Refining an antibody against a phage-related protein

The target is a phage-related protein from Nitrobacteraceae, possibly a single domain of it. Its binding site combines strands bearing hydrophobic side chains with loops rich in charged ones. The binder is an antibody Fv, numbered sequentially along each chain. All structures and binding effects here are computed rather than measured, and may be mistaken.

Target sequence: MWTYRCYDDGGSLNLWQRWYDATTTAQGSHSSVFDNLEGRDVWKKPYSDILDKKNKIIEIRLTDAAKIEWRVLGFYGTARREFIVVAICNHKQKVYDPADVKKTAVKRKKEIEANPKKALACVRPT

Starting antibody: VH: EVQLVESGGGLIQPGGSLRLSCAASGFTLSKYEMSWVRQAPGKGLEWVSVIMQDGFTFYADSVKGRFTISRDNSKNTLYLQMSSLRAEDTAVYYCARITSTFSMYWGQGTMVTVSS VL: DIQMTQSPFTLSASVGDRVTITCRASQSVSKVLNWYQQKPGKAPKLLIYAASNLQSGVPSRFSGSESGTDFTLTISSLQPEDFATYYCQQSSYYPMTFGQGTKVEIK

Predicted starting complex, target first:
Amino acid sequence: MWTYRCYDDGGSLNLWQRWYDATTTAQGSHSSVFDNLEGRDVWKKPYSDILDKKNKIIEIRLTDAAKIEWRVLGFYGTARREFIVVAICNHKQKVYDPADVKKTAVKRKKEIEANPKKALACVRPT
Amino acid sequence: EVQLVESGGGLIQPGGSLRLSCAASGFTLSKYEMSWVRQAPGKGLEWVSVIMQDGFTFYADSVKGRFTISRDNSKNTLYLQMSSLRAEDTAVYYCARITSTFSMYWGQGTMVTVSS
Amino acid sequence: DIQMTQSPFTLSASVGDRVTITCRASQSVSKVLNWYQQKPGKAPKLLIYAASNLQSGVPSRFSGSESGTDFTLTISSLQPEDFATYYCQQSSYYPMTFGQGTKVEIK
């Protein structure tokens, strides 16, 4: 079974749950993508891809009912079947929004590597 | 029949480099997590490195920065590039396939001796 | 890193004896704990996976059990071909780690 941690950005809910609650048009495709991913030992195309090979950042791809392309960014933890969520963004015509989200994801990964308490246990939003 | 055949071992001086190969047959290597495990003479087993199905890698601290795991899917072959070799790297090196239950299926091993 | 503390280090036994080998994990490895048998000059062979599941082709005299972080391999009636070294191994976390080994010798 896959388990998750989420970067602690200080919010009352984790960043993944906050995005999910605010983005109701994405909830159906989010469930479908993660149901598929959780049935696998390793995540790969079409639902997952490498965003940054050097820093080992993974993007999870989904398209919502309003045709907005979303990316859930994270990396694999040291526990088997652990994924650590660090940022969520949208993606339009090969451009990420926010434009610096890749730098943010790398920075947050490095913060978690230096201090594991910067990522807290979270559950996949439903 | 699933087989893993390691090769490329031998005698090397400290500071030297060596590449080990593991030829896989009876399965598609890229569909499985693949690992190297070593055993110093008269000693226990020590995990060295892994390459996951998507190409991500992990290393034991003792070899990090000196060893590189890789694969060539067209040749169905796993590699371990070793550099900056030390006497404590002397061991039999086993190639292993990680099963769906996260246990290991082992090759027969290849001996690496690092001696001045 | 997960330490796997295996005991005893060596044991002497006669054919027909019941043999028990223990392995303690320094923290929970509830997903995966494996047992391997290794004979001199040979690669390790899987006996037990997921703490208690017998690998296909392994005799039913071998069994595994767990209680918290304590794991046990039992050979109910030792046979001549069972004189070997046994290792426990966790696969829940990287680095994957092994116990120090238990050498089962003929008395």

Initially, heavy-chain E33 forms a salt bridge with target R80, while light-chain CDR-L3 runs along target T78, A79 and R80. In CDR-H2, heavy-chain Q53 and D54 rest against target V42, and heavy-chain F56 covers target I50, K56, I58 and Y76. Each step edits the baseline, the best design so far, and is compared with it.

Step 1 combines heavy-chain E33->V with light-chain S92->K/Y93->F. Against the target, the variant is predicted to perform far worse than the baseline. It has no reliable pose, so its contacts are unknown. Valine cannot reproduce the glutamate's salt bridge to target R80, a plausible cost, although the accompanying edits beside target A79 and R80 may contribute.

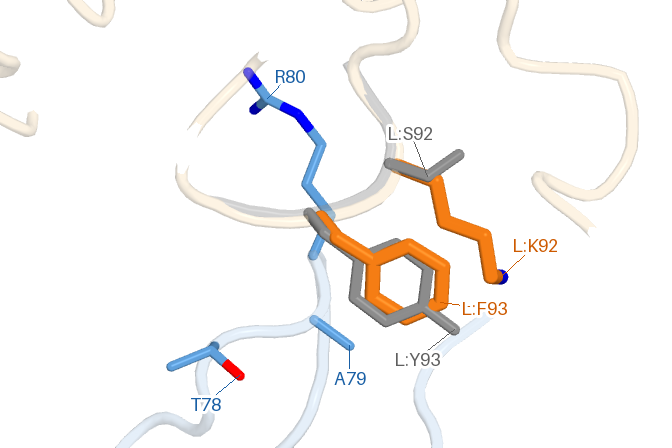
Light-chain S92->K/Y93->F is overlaid on the earlier pose near target T78, A79 and R80, with old side chains gray, new ones orange and target residues blue. In every panel, a dashed line is a polar contact in that particular model; the text counts only contacts that most of the models share.

Step 2 makes heavy-chain D54->E/F56->W and light-chain Y93->R/Y94->D. Predicted affinity turns out much lower, again without a dependable pose. Tryptophan may crowd the patch that heavy-chain F56 covers, and the light chain gives up rings that lie against target A79 and R80. These possibilities cannot be separated.

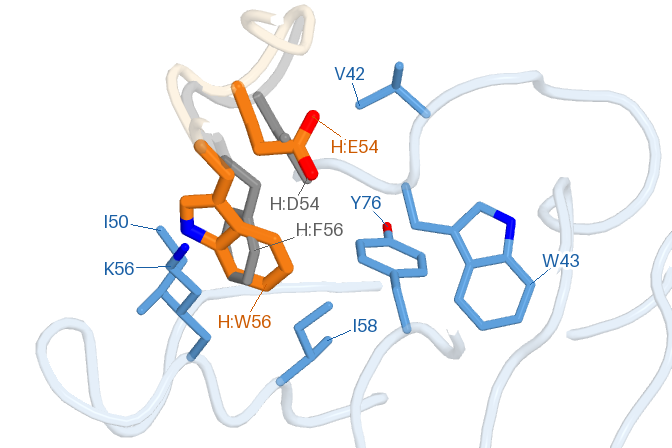
Heavy-chain F56->W/D54->E is shown with target V42, I50, K56, I58 and Y76.

Step 3 makes heavy-chain Q53->G/D54->H/I98->L. The modelled variant engages the target about as strongly as the baseline, which stays. Glycine gives up the glutamine's contact with target V42. Histidine still touches V42 but lacks the aspartate's hydrogen bond to target Y76. In CDR-H3, leucine only grazes target R80, as isoleucine does.

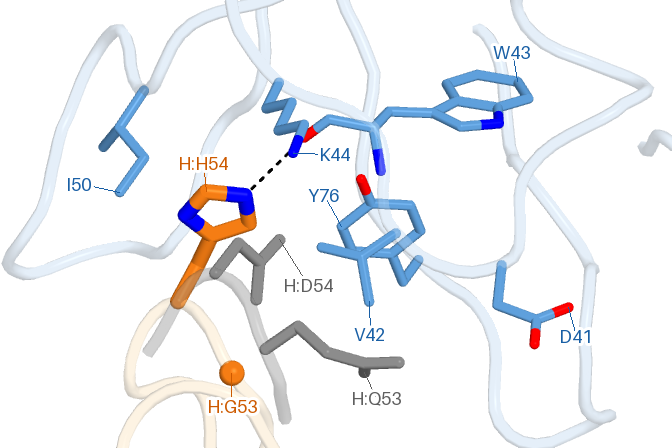
Heavy-chain D54->H/Q53->G is shown with target V42, W43 and Y76.

Step 4 makes heavy-chain M52->P/Q53->G/D54->F/I98->L. This variant is predicted to perform worse than the baseline, and its placement is uncertain. It differs from the previous variant only by proline at 52 and phenylalanine at 54. The original methionine hardly reaches target V42, so any harm from proline may come from constraining the CDR-H2 backbone.

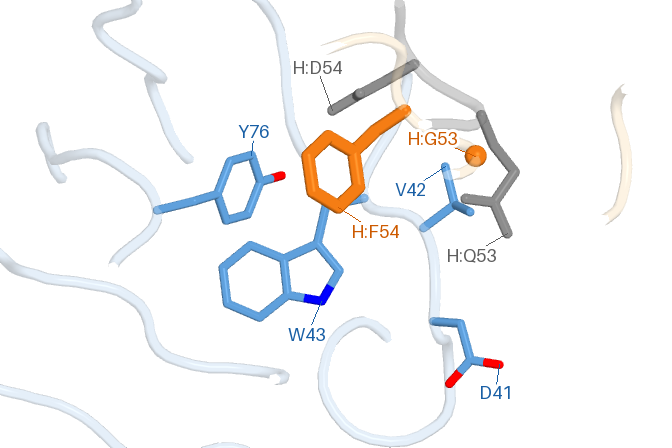
Heavy-chain D54->F/Q53->G is shown with target D41, V42, W43 and Y76.

Step 5 makes heavy-chain D54->H alone. Computed affinity turns out higher, and the variant becomes the baseline. The aspartate's contact with target V42 and hydrogen bond to target Y76 give way to histidine packing against Y76. A ring seems to suit this largely hydrophobic neighborhood better than a carboxylate, which is costly to strip of water. The companion edits in step 3 apparently masked this benefit.

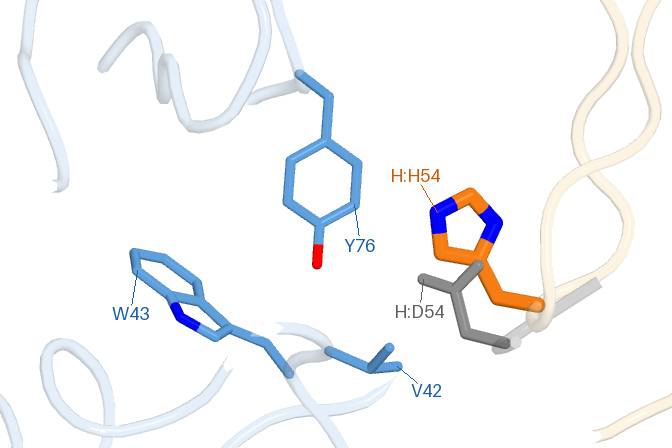
Heavy-chain D54->H is shown with target V42, W43 and Y76.

Step 6 combines heavy-chain F56->L/I98->L with light-chain S92->A/Y93->T. The variant is expected to engage the target less strongly than the baseline. Leucine at heavy-chain 56 keeps target K56 and Y76 but no longer reaches I50 and I58. Heavy-chain 98 still skims target R80, light-chain A92 preserves the backbone bond to it, and light-chain T93 touches target T78 as well as A79. Reduced hydrophobic coverage at 56 is the likeliest cost.

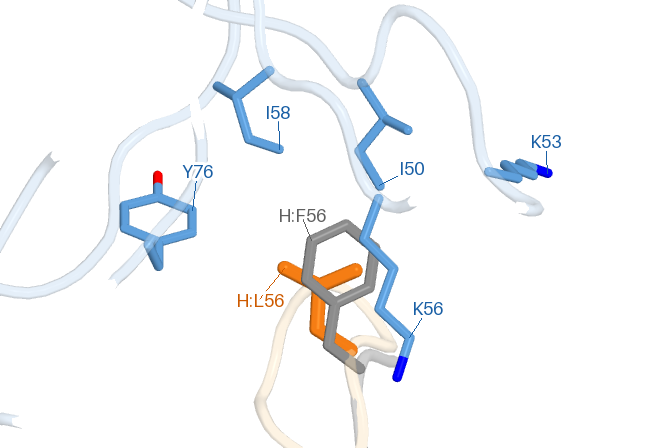
Heavy-chain F56->L is shown with target I50, K56, I58 and Y76.

Step 7 makes light-chain S91->L/S92->K. The variant is predicted to outperform the baseline and replaces it. Both positions keep their hydrogen bonds to target R80, which use the antibody's backbone and so can survive a change of side chain. New bonds appear elsewhere, from heavy-chain T57 to target K56 and from heavy-chain S100 to target D41 and R81. The benefit may therefore be indirect, through how the antibody sits.

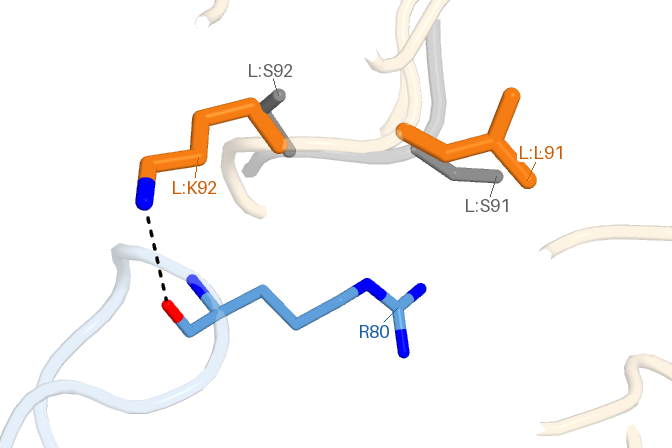
Light-chain S92->K/S91->L is shown with target R80.

Step 8 makes heavy-chain S30->D/Q53->G/S100->G. Modelled affinity turns out higher, and the edits are kept. In CDR-H1, D30 forms a salt bridge with target K44, where serine had no steady contact. G53 only brushes the target, and G100 replaces the serine's contacts with backbone hydrogen bonds to target D41 and R80.

The pose also shifts. Heavy-chain Y32 meets target D41, heavy-chain M52 meets target Y76, and heavy-chain H54 bonds to the backbone of target W43. Heavy-chain T57 and F102 release target K56 and R80, respectively. The glycines may allow a closer approach, but no edit can be credited alone.

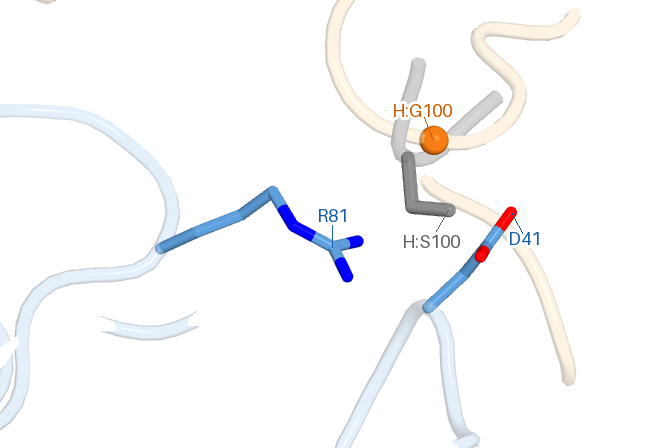
Heavy-chain S100->G is shown near target D41 and R81, with the old binder overlaid on the new pose.

Step 9 makes heavy-chain D30->W/H54->Y/I98->Y/G100->Q. The modelled variant engages the target far less strongly than the baseline. Tryptophan touches target K44 but cannot pair with its charge. Tyrosine at 54 makes new backbone bonds around target K45, S48 and D49, yet leaves the hydrophobic I50, I58 and Y76. Y98 remains peripheral, while Q100 reaches target M1, E38 and R81 but loses the backbone bond to R80. The new contacts apparently fail to repay those surrendered.

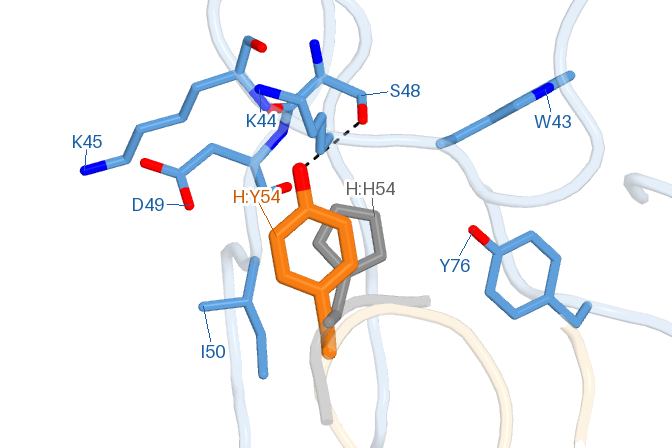
Heavy-chain H54->Y is shown with target W43, K44, K45, S48, D49, I50 and Y76.

Step 10 combines heavy-chain G53->D/F56->L with light-chain L91->T/Y94->T. The variant is predicted to perform far worse than the baseline, with no trustworthy pose. Aspartate adds bulk and charge near target V42, W43 and Y76, while the aromatic rings facing target I58 and R80 are removed. Any of these could matter.

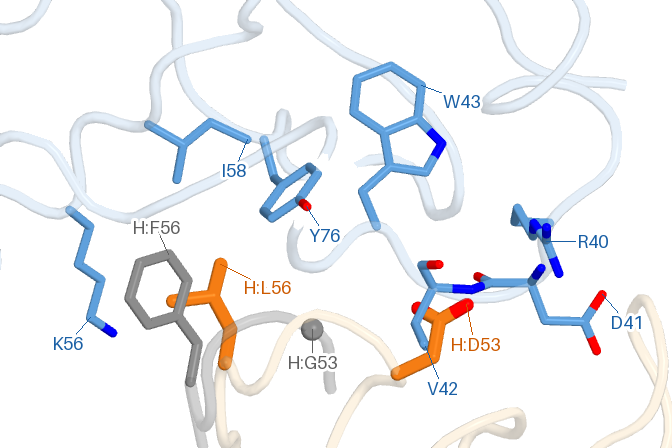
Heavy-chain F56->L/G53->D is overlaid on the earlier pose near target V42, W43, K56, I58 and Y76.

Step 11 combines heavy-chain E33->Q/M52->L/T101->S with light-chain Y94->D. Predicted affinity turns out lower. Heavy-chain Q33 reduces the salt bridge with target R80 to a hydrogen bond, heavy-chain S101 loses its hold on R80, and heavy-chain L52 still meets target Y76. Light-chain D94 gains a salt bridge to R80 in place of the tyrosine's packing. This suggests that moving the acid to another side of the arginine does not substitute for the original arrangement.

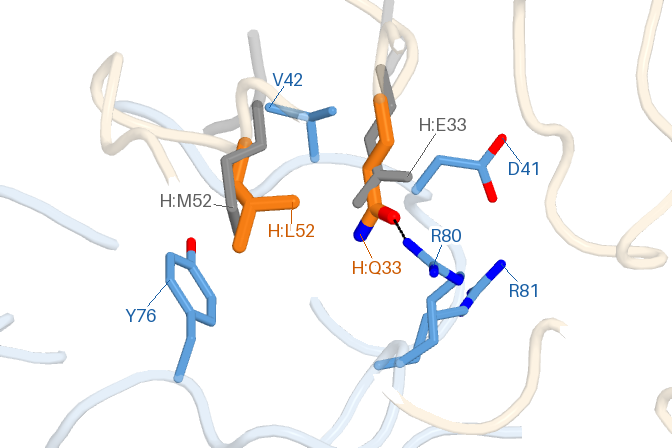
Heavy-chain E33->Q/M52->L is shown with target V42, Y76 and R80.

Step 12 combines heavy-chain D30->E/Y32->N/G100->A with light-chain Y93->I. The variant is expected to engage the target much less strongly than the baseline. Heavy-chain E30 keeps the charge but loses target K44, so reach and geometry seem to matter too. Heavy-chain N32 leaves target D41, and heavy-chain A100 exchanges the glycine's backbone bonds for packing on D41 and a bond to target R81. Light-chain I93 retains target A79 but not T78. Heavy-chain H54 also loses bonds to target W43 and S48.

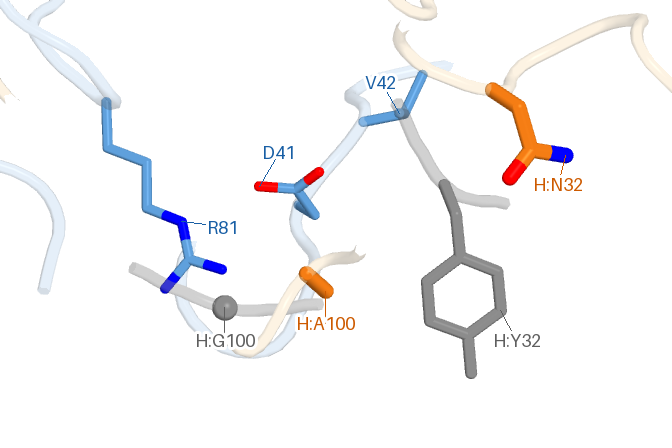
Heavy-chain G100->A/Y32->N is shown with target D41, V42 and R81.

Step 13 makes heavy-chain K31->D/M52->I/T99->S/T101->D. The variant is predicted to perform better and becomes the baseline. D31 replaces a positive charge near target K44 with a salt bridge to it. D101 keeps the backbone bond to target R80, pairs with R81 and bonds to the backbone of M1. I52 and S99 keep their predecessors' contacts, making charge complementarity the most plausible explanation.

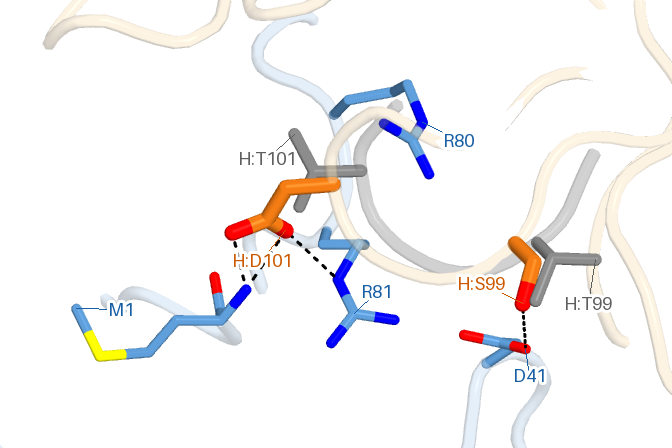
Heavy-chain T101->D/T99->S is shown with target M1, D41, R80 and R81.

Step 14 makes heavy-chain D30->Q/D31->Y/I98->Y/G100->D. Computed affinity turns out lower. Neither CDR-H1 position now forms a salt bridge with target K44, although Y31 lies against it. Y98 adds no firm contact. D100 touches target M1 and R81, but loses the bond to R80 and brings its charge close to target D41. An acid that suits position 101 probably meets repulsion just one residue away.

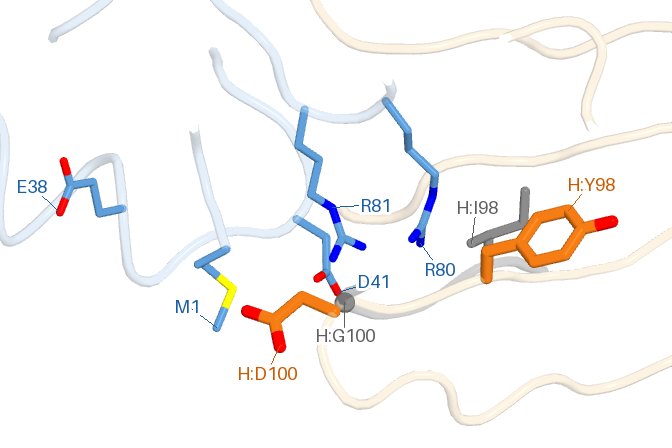
Heavy-chain G100->D/I98->Y is shown with target M1, D41, R80 and R81.

Step 15 makes heavy-chain D31->N/Y32->W/F56->P/D101->V. The modelled variant engages the target far less strongly than the baseline. N31 offers target K44 only a hydrogen bond, and V101 abandons target M1, R80 and R81. W32 still rests on target D41. P56 loses target I50 and K56, while neighboring heavy-chain H54 slips off I50 and Y76. Both charge pairing and hydrophobic coverage appear to suffer.

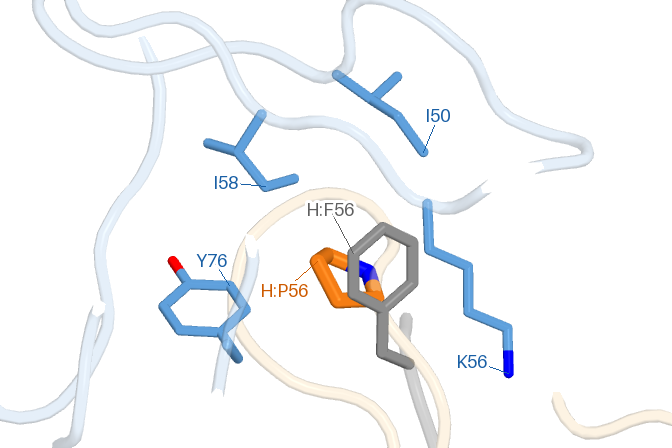
Heavy-chain F56->P is shown with target I50, K56, I58 and Y76.

Step 16 makes heavy-chain H54->F/F58->R/I98->L/S103->T. The variant is predicted to outperform the baseline, and its edits are kept. F54 gives up the histidine's hydrogen bonds but packs against target W43, S48, D49, I50, I58 and Y76, retaining the hydrophobic contacts that tyrosine lost in step 9. R58 bonds to the backbone of target G77, which phenylalanine only grazed. L98 now lies against target R80, and T103 makes no steady contact. The credit cannot be divided, but F54 and L98 also appeared in step 4, so their value likely depends on their surroundings.

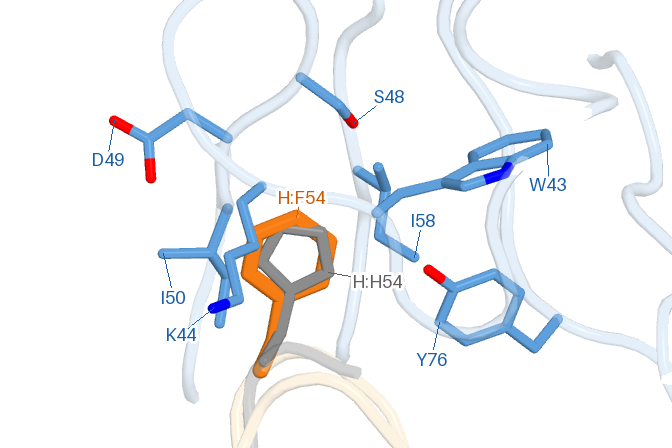
Heavy-chain H54->F is shown with target W43, S48, D49, I50, I58 and Y76.

This design is the best overall, carrying forward steps 5, 7, 8, 13 and 16, with phenylalanine superseding histidine at heavy-chain 54. It is predicted to bind far better than the starting antibody, and its interface is modelled with confidence.

Final antibody: VH: EVQLVESGGGLIQPGGSLRLSCAASGFTLDDYEMSWVRQAPGKGLEWVSVIIGFGFTRYADSVKGRFTISRDNSKNTLYLQMSSLRAEDTAVYYCARLSGDFTMYWGQGTMVTVSS VL: DIQMTQSPFTLSASVGDRVTITCRASQSVSKVLNWYQQKPGKAPKLLIYAASNLQSGVPSRFSGSESGTDFTLTISSLQPEDFATYYCQQLKYYPMTFGQGTKVEIK

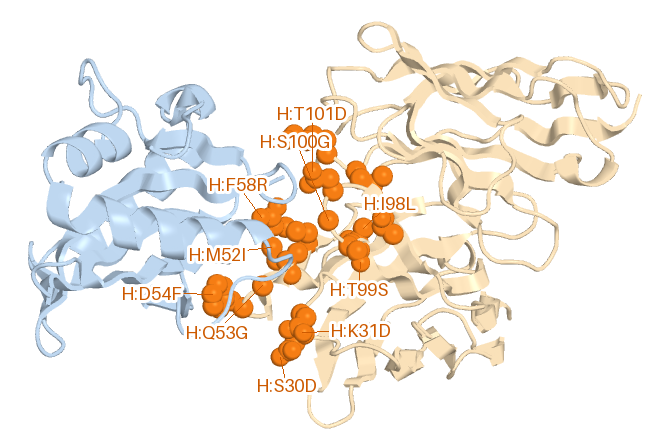
The final complex shows the target in pale blue, the binder in pale orange and side chains that differ from the start as orange spheres.

For this target, the predictions favor acids placed precisely against its basic residues: heavy-chain D30 and D31 for target K44, heavy-chain E33 for target R80, and heavy-chain D101 for target R81. They favor phenylalanines at heavy-chain 54 and 56 over the patch around target I50, I58 and Y76. Glycine suits heavy-chain 53 and 100, and heavy-chain Y32 covers target D41. Along target G77 to R80, the favored design uses heavy-chain R58 and the backbone of light-chain 92 and 94 for hydrogen bonds, with light-chain Y93, Y94 and M96 and heavy-chain L98 supplying packing.

The predictions discourage neutralizing those acids, shrinking heavy-chain F56, introducing proline into CDR-H2, or replacing heavy-chain G100, particularly with an acid beside target D41. Because most edits were tested in groups, these preferences are better supported as a combination than as rules for single positions.